Q: The site on urease accessory protein UreE from Actinomyces naeslundii mixes acidic side chains, arginines, exposed backbone and nonpolar patches. How can a nanobody satisfy groups with such different needs?

The target sequence is MIIESISGNIHDLPGEDLEDVHVESVVLPLADLTKRIQRVRSDHGTELGIRLAPGAPDLREGDILLRNERGIVVVRLEPTDVLVIAPVTVREMGVVAHNLGNRHLPAQFFGPAEPFPGLEGHDGVMVIQYDHTAEHYLEHLGVRHARMERSMPVPFRHAEHTH

The starting nanobody is EVQLVESGGGLVQPGGSLRLSCAASGRISRNNPLAWYRQAPGKGRELVAGIELGGFIRYADSVKGRFTISRDNAKNTLYLQMNSLRPEDTAVYYCVALVNYGLIFREGLKEEDFYWGQGTLVTVSS

Structure prediction before any mutation:
Amino acid sequence: MIIESISGNIHDLPGEDLEDVHVESVVLPLADLTKRIQRVRSDHGTELGIRLAPGAPDLREGDILLRNERGIVVVRLEPTDVLVIAPVTVREMGVVAHNLGNRHLPAQFFGPAEPFPGLEGHDGVMVIQYDHTAEHYLEHLGVRHARMERSMPVPFRHAEHTH
Amino acid sequence: EVQLVESGGGLVQPGGSLRLSCAASGRISRNNPLAWYRQAPGKGRELVAGIELGGFIRYADSVKGRFTISRDNAKNTLYLQMNSLRPEDTAVYYCVALVNYGLIFREGLKEEDFYWGQGTLVTVSS
Repeated sequence: MIIESISGNIHDLPGEDLEDVHVESVVLPLADLTKRIQRVRSDHGTELGIRLAPGAPDLREGDILLRNERGIVVVRLEPTDVLVIAPVTVREMGVVAHNLGNRHLPAQFFGPAEPFPGLEGHDGVMVIQYDHTAEHYLEHLGVRHARMERSMPVPFRHAEHTH
Repeated sequence: EVQLVESGGGLVQPGGSLRLSCAASGRISRNNPLAWYRQAPGKGRELVAGIELGGFIRYADSVKGRFTISRDNAKNTLYLQMNSLRPEDTAVYYCVALVNYGLIFREGLKEEDFYWGQGTLVTVSS
């Protein structure tokens, strides 16, 4: 079976629509979310071909690949090994983000309402894929950080527009 | 209107095993995400293991290979089999359910997204 478009996302559905629905998961690594053409297999053995148009959005956690009378097939992400960096001042965040950006380490940023185990009370964080050299740098500077596995909302991407 | 009652906590020696149970009642179905969280003295609450929509399972890195989460939908009961216990596993273990079927056990959940049990104490000590 070939899937040419995404039927929706589980995070957008009313809870009652899923109460007794049969659900299968296609578990993908973060890097595969950008692949518009690929073969995948669910945790129940269902095989699907994905063939999205060149202009279609990338796959996301929770995307519904198939919805029919038997149930749904949903994209799930493998957890990503990340380094979560919680500077305590704006100056400290600026120094760290500039240094790690110069190393071409793509990052995502989250506000203080987003909880991170071991970093309670943080004022905002910078998250990168784990890099041992970055970890050593943070240890040397004494910057608050933690390594963990995390399902990222979107893929890490290098900035495509530089000055 | 979800009630979660944990049992099975206690004192165990390092290397020992313990099985936690959580009886869930009220408005809960097989697709509600269920999990075990724990809180060690002086620490924040952390995910131990969870079962999400469609039976998708997550484990904390610190317990992978030692703990097994499972769910009996006919009994509305969540289990945690804890093997090879270590002193750092000492904590109050909480059973939780998420109010929305599409939620996942990751950073960004709000307090209103959870139903919490009362907790059961596990002590790993000689």

A: It must cover nonpolar surface while offering partners to the polar groups it takes away from water. All structures and binding effects here are computed predictions, with nothing measured in a laboratory. Numbering runs sequentially along each chain, without an antibody scheme. Each step makes one substitution in the template, the best binder so far.

Q: Does E107→L, in CDR3, make binding tighter or looser?

A: Neither; predicted binding is about the same. Glutamate forms a salt bridge with target R150. Leucine gives that up to reach the target's nonpolar F110, V127 and M152, adding a backbone hydrogen bond to S151. However, the binder shifts and CDR1 loses hydrogen bonds to target E19, which may cancel the gain.

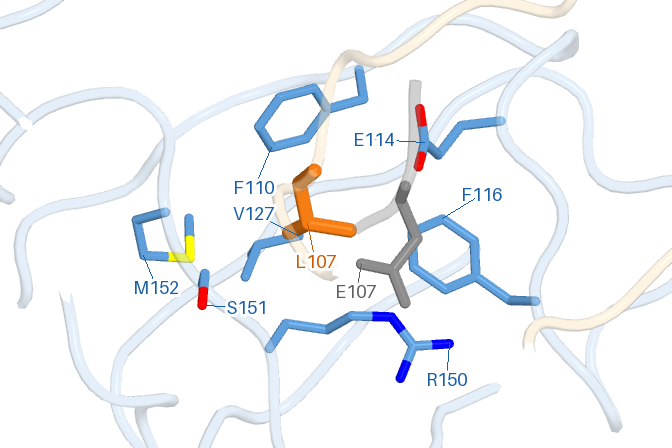
E107→L is shown near target F110, V127, R150 and M152, with the old side chain gray, the new one orange and target residues blue. Dashes in these pictures mark polar contacts in a single prediction; the text goes by what most predictions agree on, which may be fewer bonds.

Q: Does F56→I, in CDR2, make a weaker binder?

A: Yes, far weaker in the prediction. Phenylalanine lies against target V27 and R76, while isoleucine yields no reliable bound arrangement. A flat ring may suit arginine's flat charged group in a way a branched chain cannot.

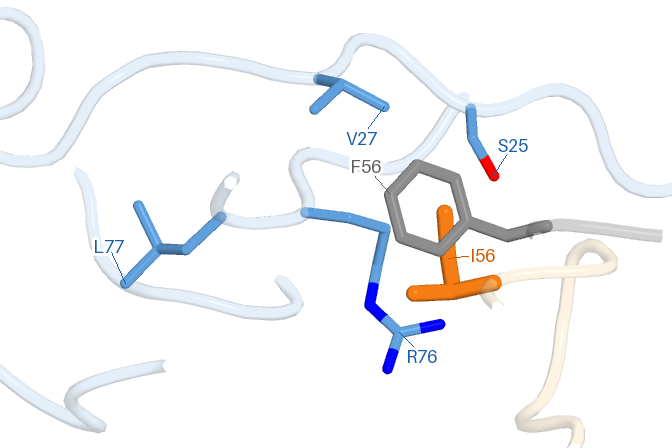
F56→I is shown with target S25, V27, R76 and L77.

Q: How does G108→T, in CDR3, affect the favourability of binding?

A: It is essentially unaffected, as modelled. Glycine's backbone hydrogen-bonds to target E114. Threonine bonds to target A113 and E114 and touches P115, but binder N31 loses its hold on target E19, possibly an even trade.

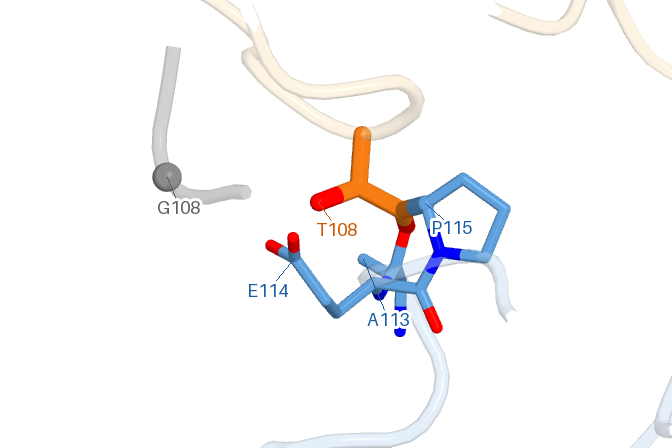
G108→T is shown with target A113, E114 and P115, the old binder overlaid on the new pose.

Q: After N31→M, in CDR1, how well does the nanobody bind?

A: Far less well, by prediction. Asparagine hydrogen-bonds to the backbone of target L18, E19 and V21. Methionine has no amide to do that job, which may be why no dependable pose emerges.

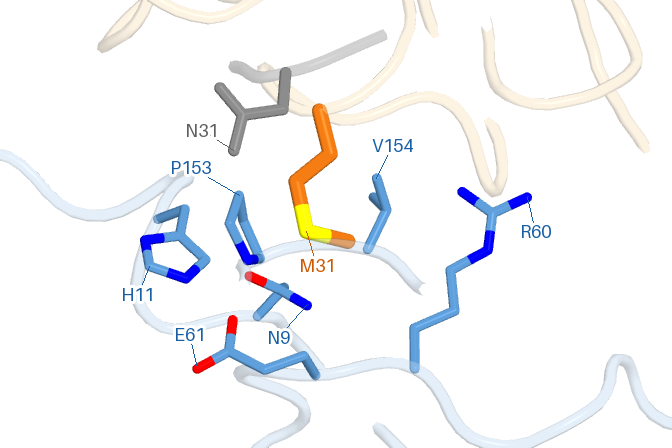
N31→M is overlaid in the new pose with target N9, H11, E61 and P153.

Q: Is L53→I, in CDR2, beneficial, detrimental or neutral?

A: Slightly beneficial in the prediction, so it enters the template. Leucine touches target I10, L18 and V23, and isoleucine keeps the latter two. Both suit this nonpolar patch, and the contacts do not explain the small gain.

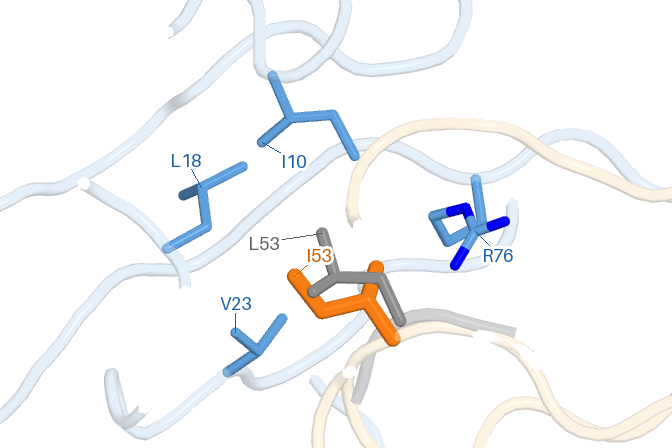
L53→I is shown with target I10, L18, V23 and R76.

Q: With I53 in the template, does E107→L bind more tightly or more loosely?

A: Probably more loosely, though the prediction is uncertain. Here glutamate only grazes target P115 and R150. Leucine again settles against target F110, F116 and M152, but the pose moves and binder S29 and N31 lose their bonds to target E19, perhaps outweighing the new packing.

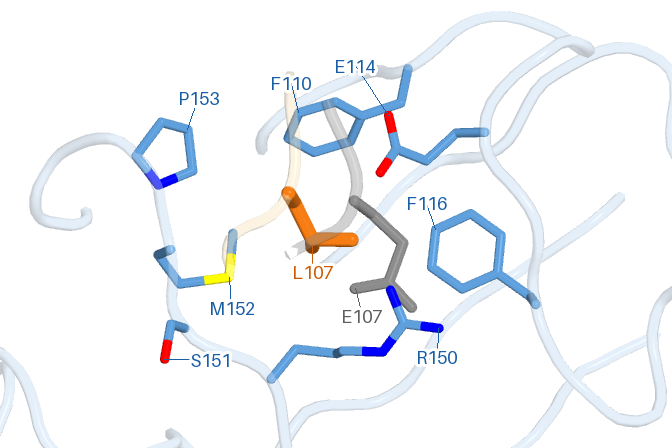
E107→L is overlaid in the new pose with target F110, F116, R150 and M152.

Q: Does F56→I weaken this template?

A: Yes, predicted binding is again far weaker. The ring rests on target R76, and isoleucine leaves the binder without a credible placement. The repeat suggests that being nonpolar is not enough here.

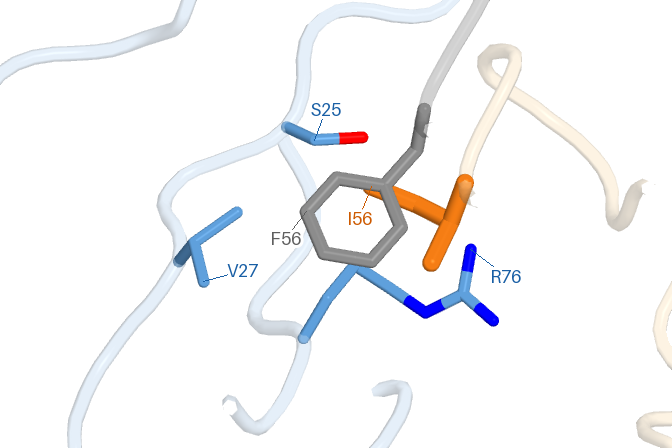
F56→I is shown with target S25, V27 and R76.

Q: What does Y101→R, in CDR3, do to the favourability of binding?

A: It goes down, as computed. Tyrosine lies along target helix residues G15, L18 and E19. Arginine instead bonds to the backbone of target H11 and D12, while the binder shifts and CDR1 loses bonds to target E19. The new polar contacts apparently cannot replace the ring's packing.

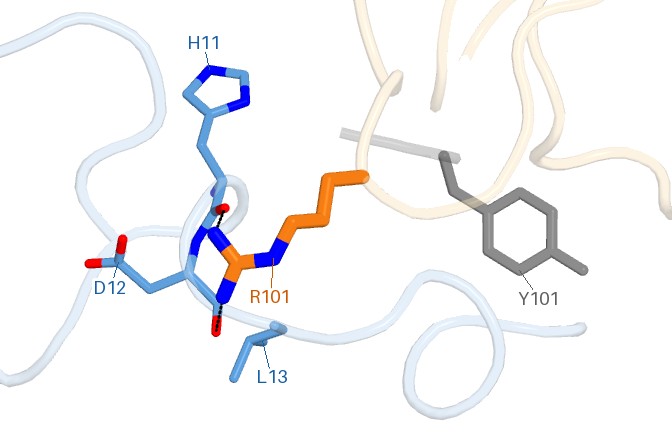
Y101→R is overlaid in the new pose with target H11, D12 and L13.

Q: How well does the nanobody bind after G54→I, in CDR2?

A: It is expected to bind far less well. Glycine just brushes target V23, and no trustworthy pose is found with isoleucine. The loop may lack room for a side chain, or need a backbone shape that glycine adopts easily.

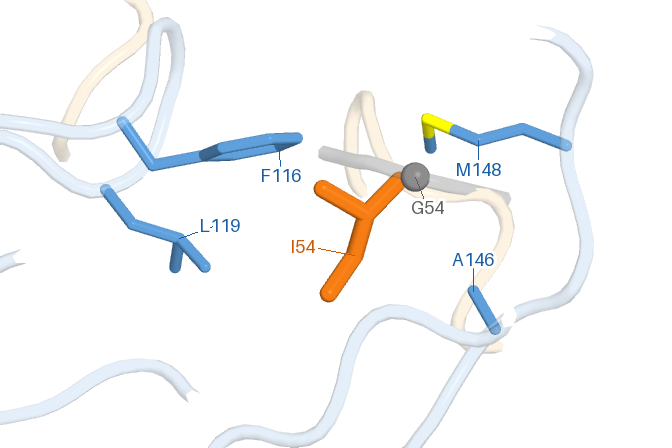
G54→I is overlaid in the new pose with target F116, L119, A146 and M148.

Q: Which label fits G102→W, in CDR3: beneficial, detrimental or neutral?

A: Strongly detrimental, by prediction. Glycine's backbone hydrogen-bonds to target H11, whereas the tryptophan variant has no well-defined pose. Its bulk plausibly prevents that close approach.

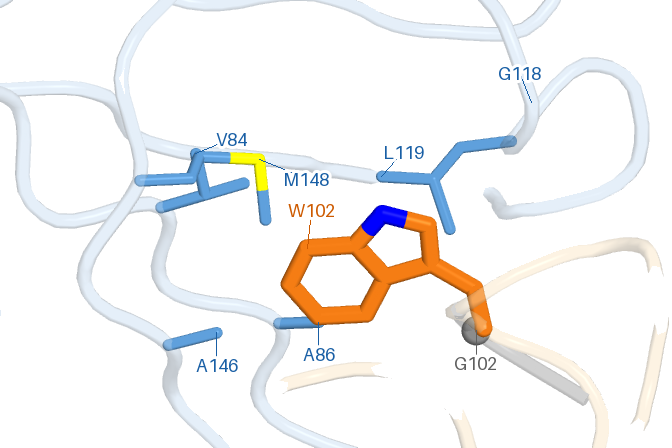
G102→W is overlaid in the new pose with target V84, A86, L119 and M148.

Q: Does F56→Y tighten or loosen binding?

A: It loosens predicted binding. Tyrosine keeps the contact with target R76 and adds a hydrogen bond to the backbone of L77. Elsewhere, binder Y101 loses target G15 and binder I104 loses target E61. Accommodating the hydroxyl may cost more than its bond returns.

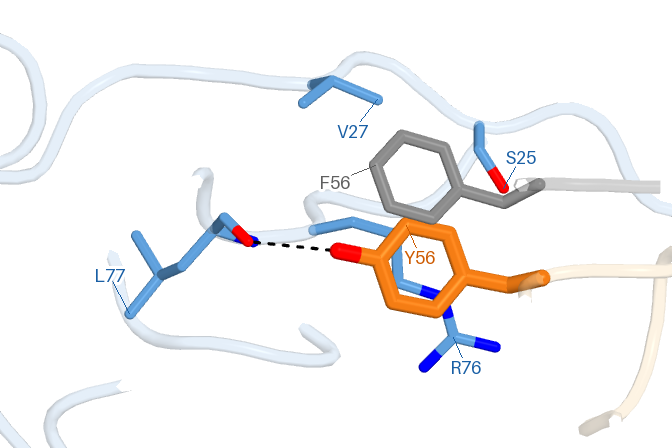
F56→Y is shown with target V27, R76 and L77.

Q: How does the favourability of binding respond to E107→I?

A: It goes up in the prediction, and I107 joins I53 in the template. Where glutamate skims target P115 and R150, isoleucine nestles against F110, E114, F116, R150 and M152, with a backbone hydrogen bond to S151. Leucine makes similar contacts, but isoleucine does so without shifting the pose or costing CDR1 its bonds to target E19. That is a likely reason for the difference.

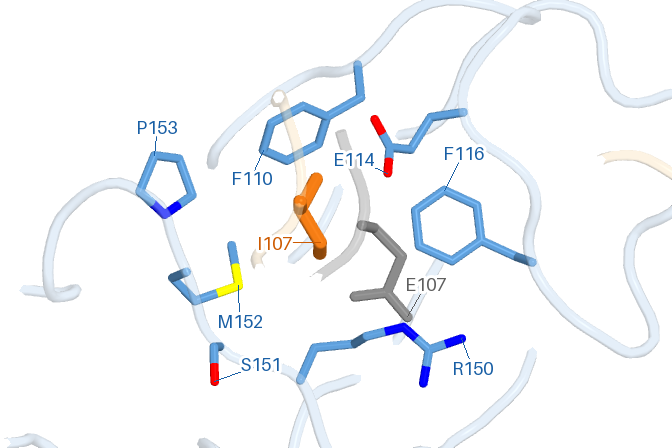
E107→I is shown with target F110, F116, R150, S151 and M152.

Q: After Y101→H, how well does it bind?

A: Less well, as modelled. Tyrosine covers target G15, L18 and E19, but the smaller, more polar histidine only just reaches target H11. As with arginine, binder S29 and N31 lose their bonds to target E19, suggesting that tyrosine helps keep CDR1 seated.

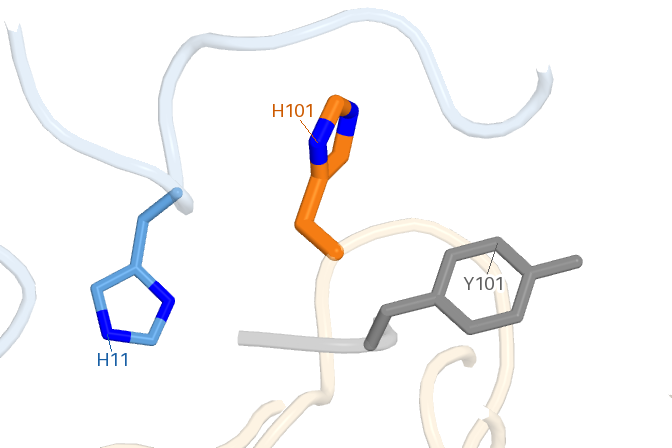
Y101→H is overlaid in the new pose with target H11.

Q: Is L103→G, in CDR3, beneficial, detrimental or neutral?

A: Slightly beneficial, as computed, and the template takes G103. Neither residue holds a lasting contact with the target, so the contacts offer no explanation. Glycine might let the loop bend more comfortably.

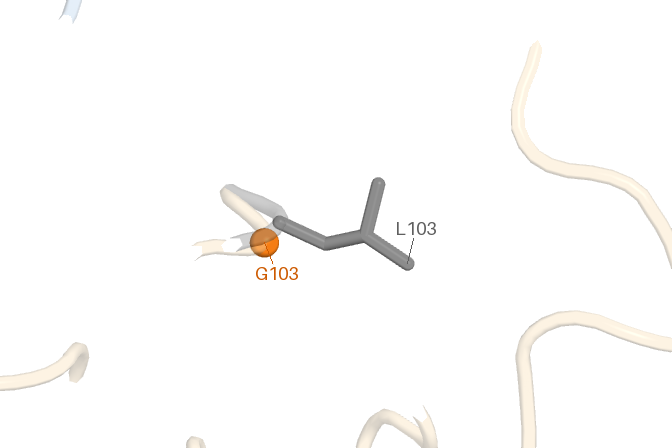
L103→G is shown with no target residue close enough to draw.

Q: Is binding tighter or looser with R58→L, in CDR2?

A: Neither; it is predicted to be about equal, and the template keeps arginine. R58 hydrogen-bonds to target S151 and the backbone of L77, while leucine finds no stable partner. Those bonds may be worth little more than the ones to water that they replace.

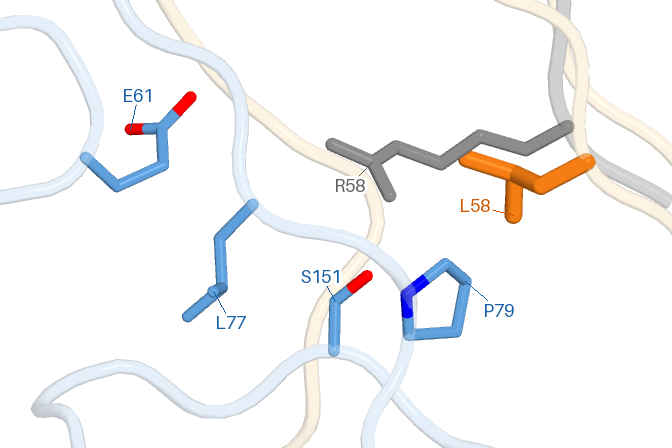
R58→L is shown with target E61, L77, P79 and S151.

Q: Does I107→G make the binder weaker?

A: Yes, far weaker by prediction. Isoleucine's packing against target F110, F116, R150 and M152 disappears, as does the backbone bond to S151, and glycine scarcely meets target E114. The pose also shifts, so this side chain appears to anchor CDR3.

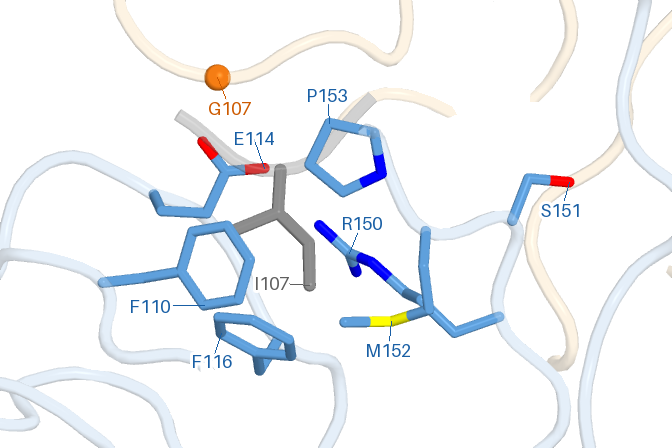
I107→G is shown with target F110, E114, F116, R150 and M152.

Q: How does F56→W affect the favourability of binding?

A: It goes down slightly in the prediction. In this template phenylalanine spans target V27 and R76, while tryptophan keeps only V27. Both alternative rings cost less than isoleucine, which suggests that the site prefers an aromatic, with phenylalanine the closest fit.

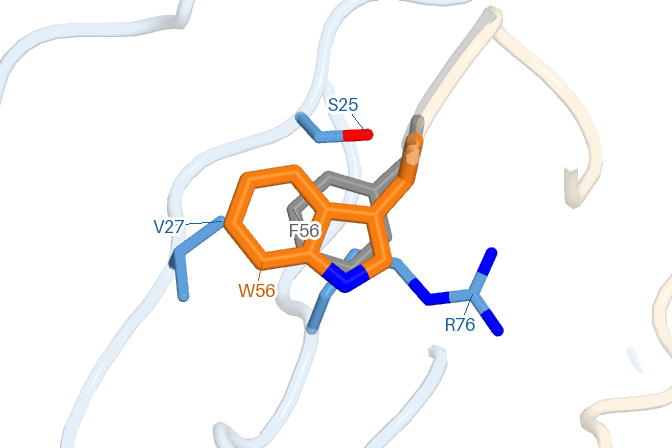
F56→W is shown with target S25, V27 and R76.

Q: Which design is best overall?

A: The one carrying L53→I, E107→I and L103→G. It is predicted to bind far better than the start, with a confidently modelled interface.

Its sequence is EVQLVESGGGLVQPGGSLRLSCAASGRISRNNPLAWYRQAPGKGRELVAGIEIGGFIRYADSVKGRFTISRDNAKNTLYLQMNSLRPEDTAVYYCVALVNYGGIFRIGLKEEDFYWGQGTLVTVSS

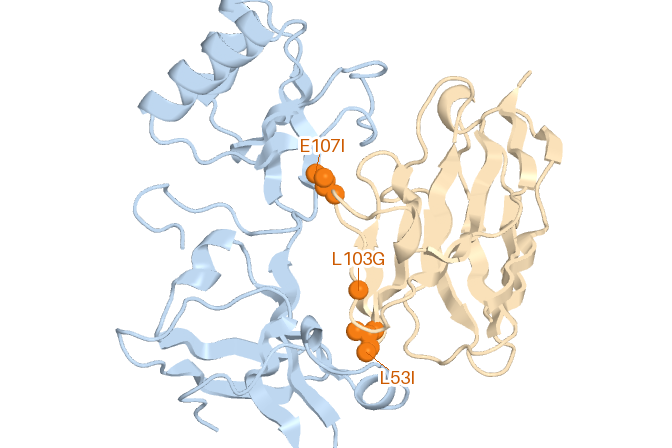
The whole final complex is shown with the target pale blue, the binder pale orange and the side chains that differ from the start as orange spheres.

Q: What does this target want from a binder?

A: The predictions favour nonpolar packing that leaves the hydrogen bonds to the target's backbone intact. On the binder, that means isoleucine at 107 against target F110, F116 and M152, phenylalanine at 56 against target V27 and R76, and tyrosine at 101 along target G15, L18 and E19. Asparagine at 31 supplies bonds to the backbone of target L18, E19 and V21. Isoleucine at binder position 53 and glycine at 103 are slightly preferred, while 58 and 108 tolerate the substitutions tried.

The predictions disfavour bulk at binder glycines 54 and 102, and removing the ring at 56, the amide at 31 or the side chain at 107. They also argue against gaining contacts at the expense of CDR1's hold on target E19, since no variant making that trade improves predicted binding.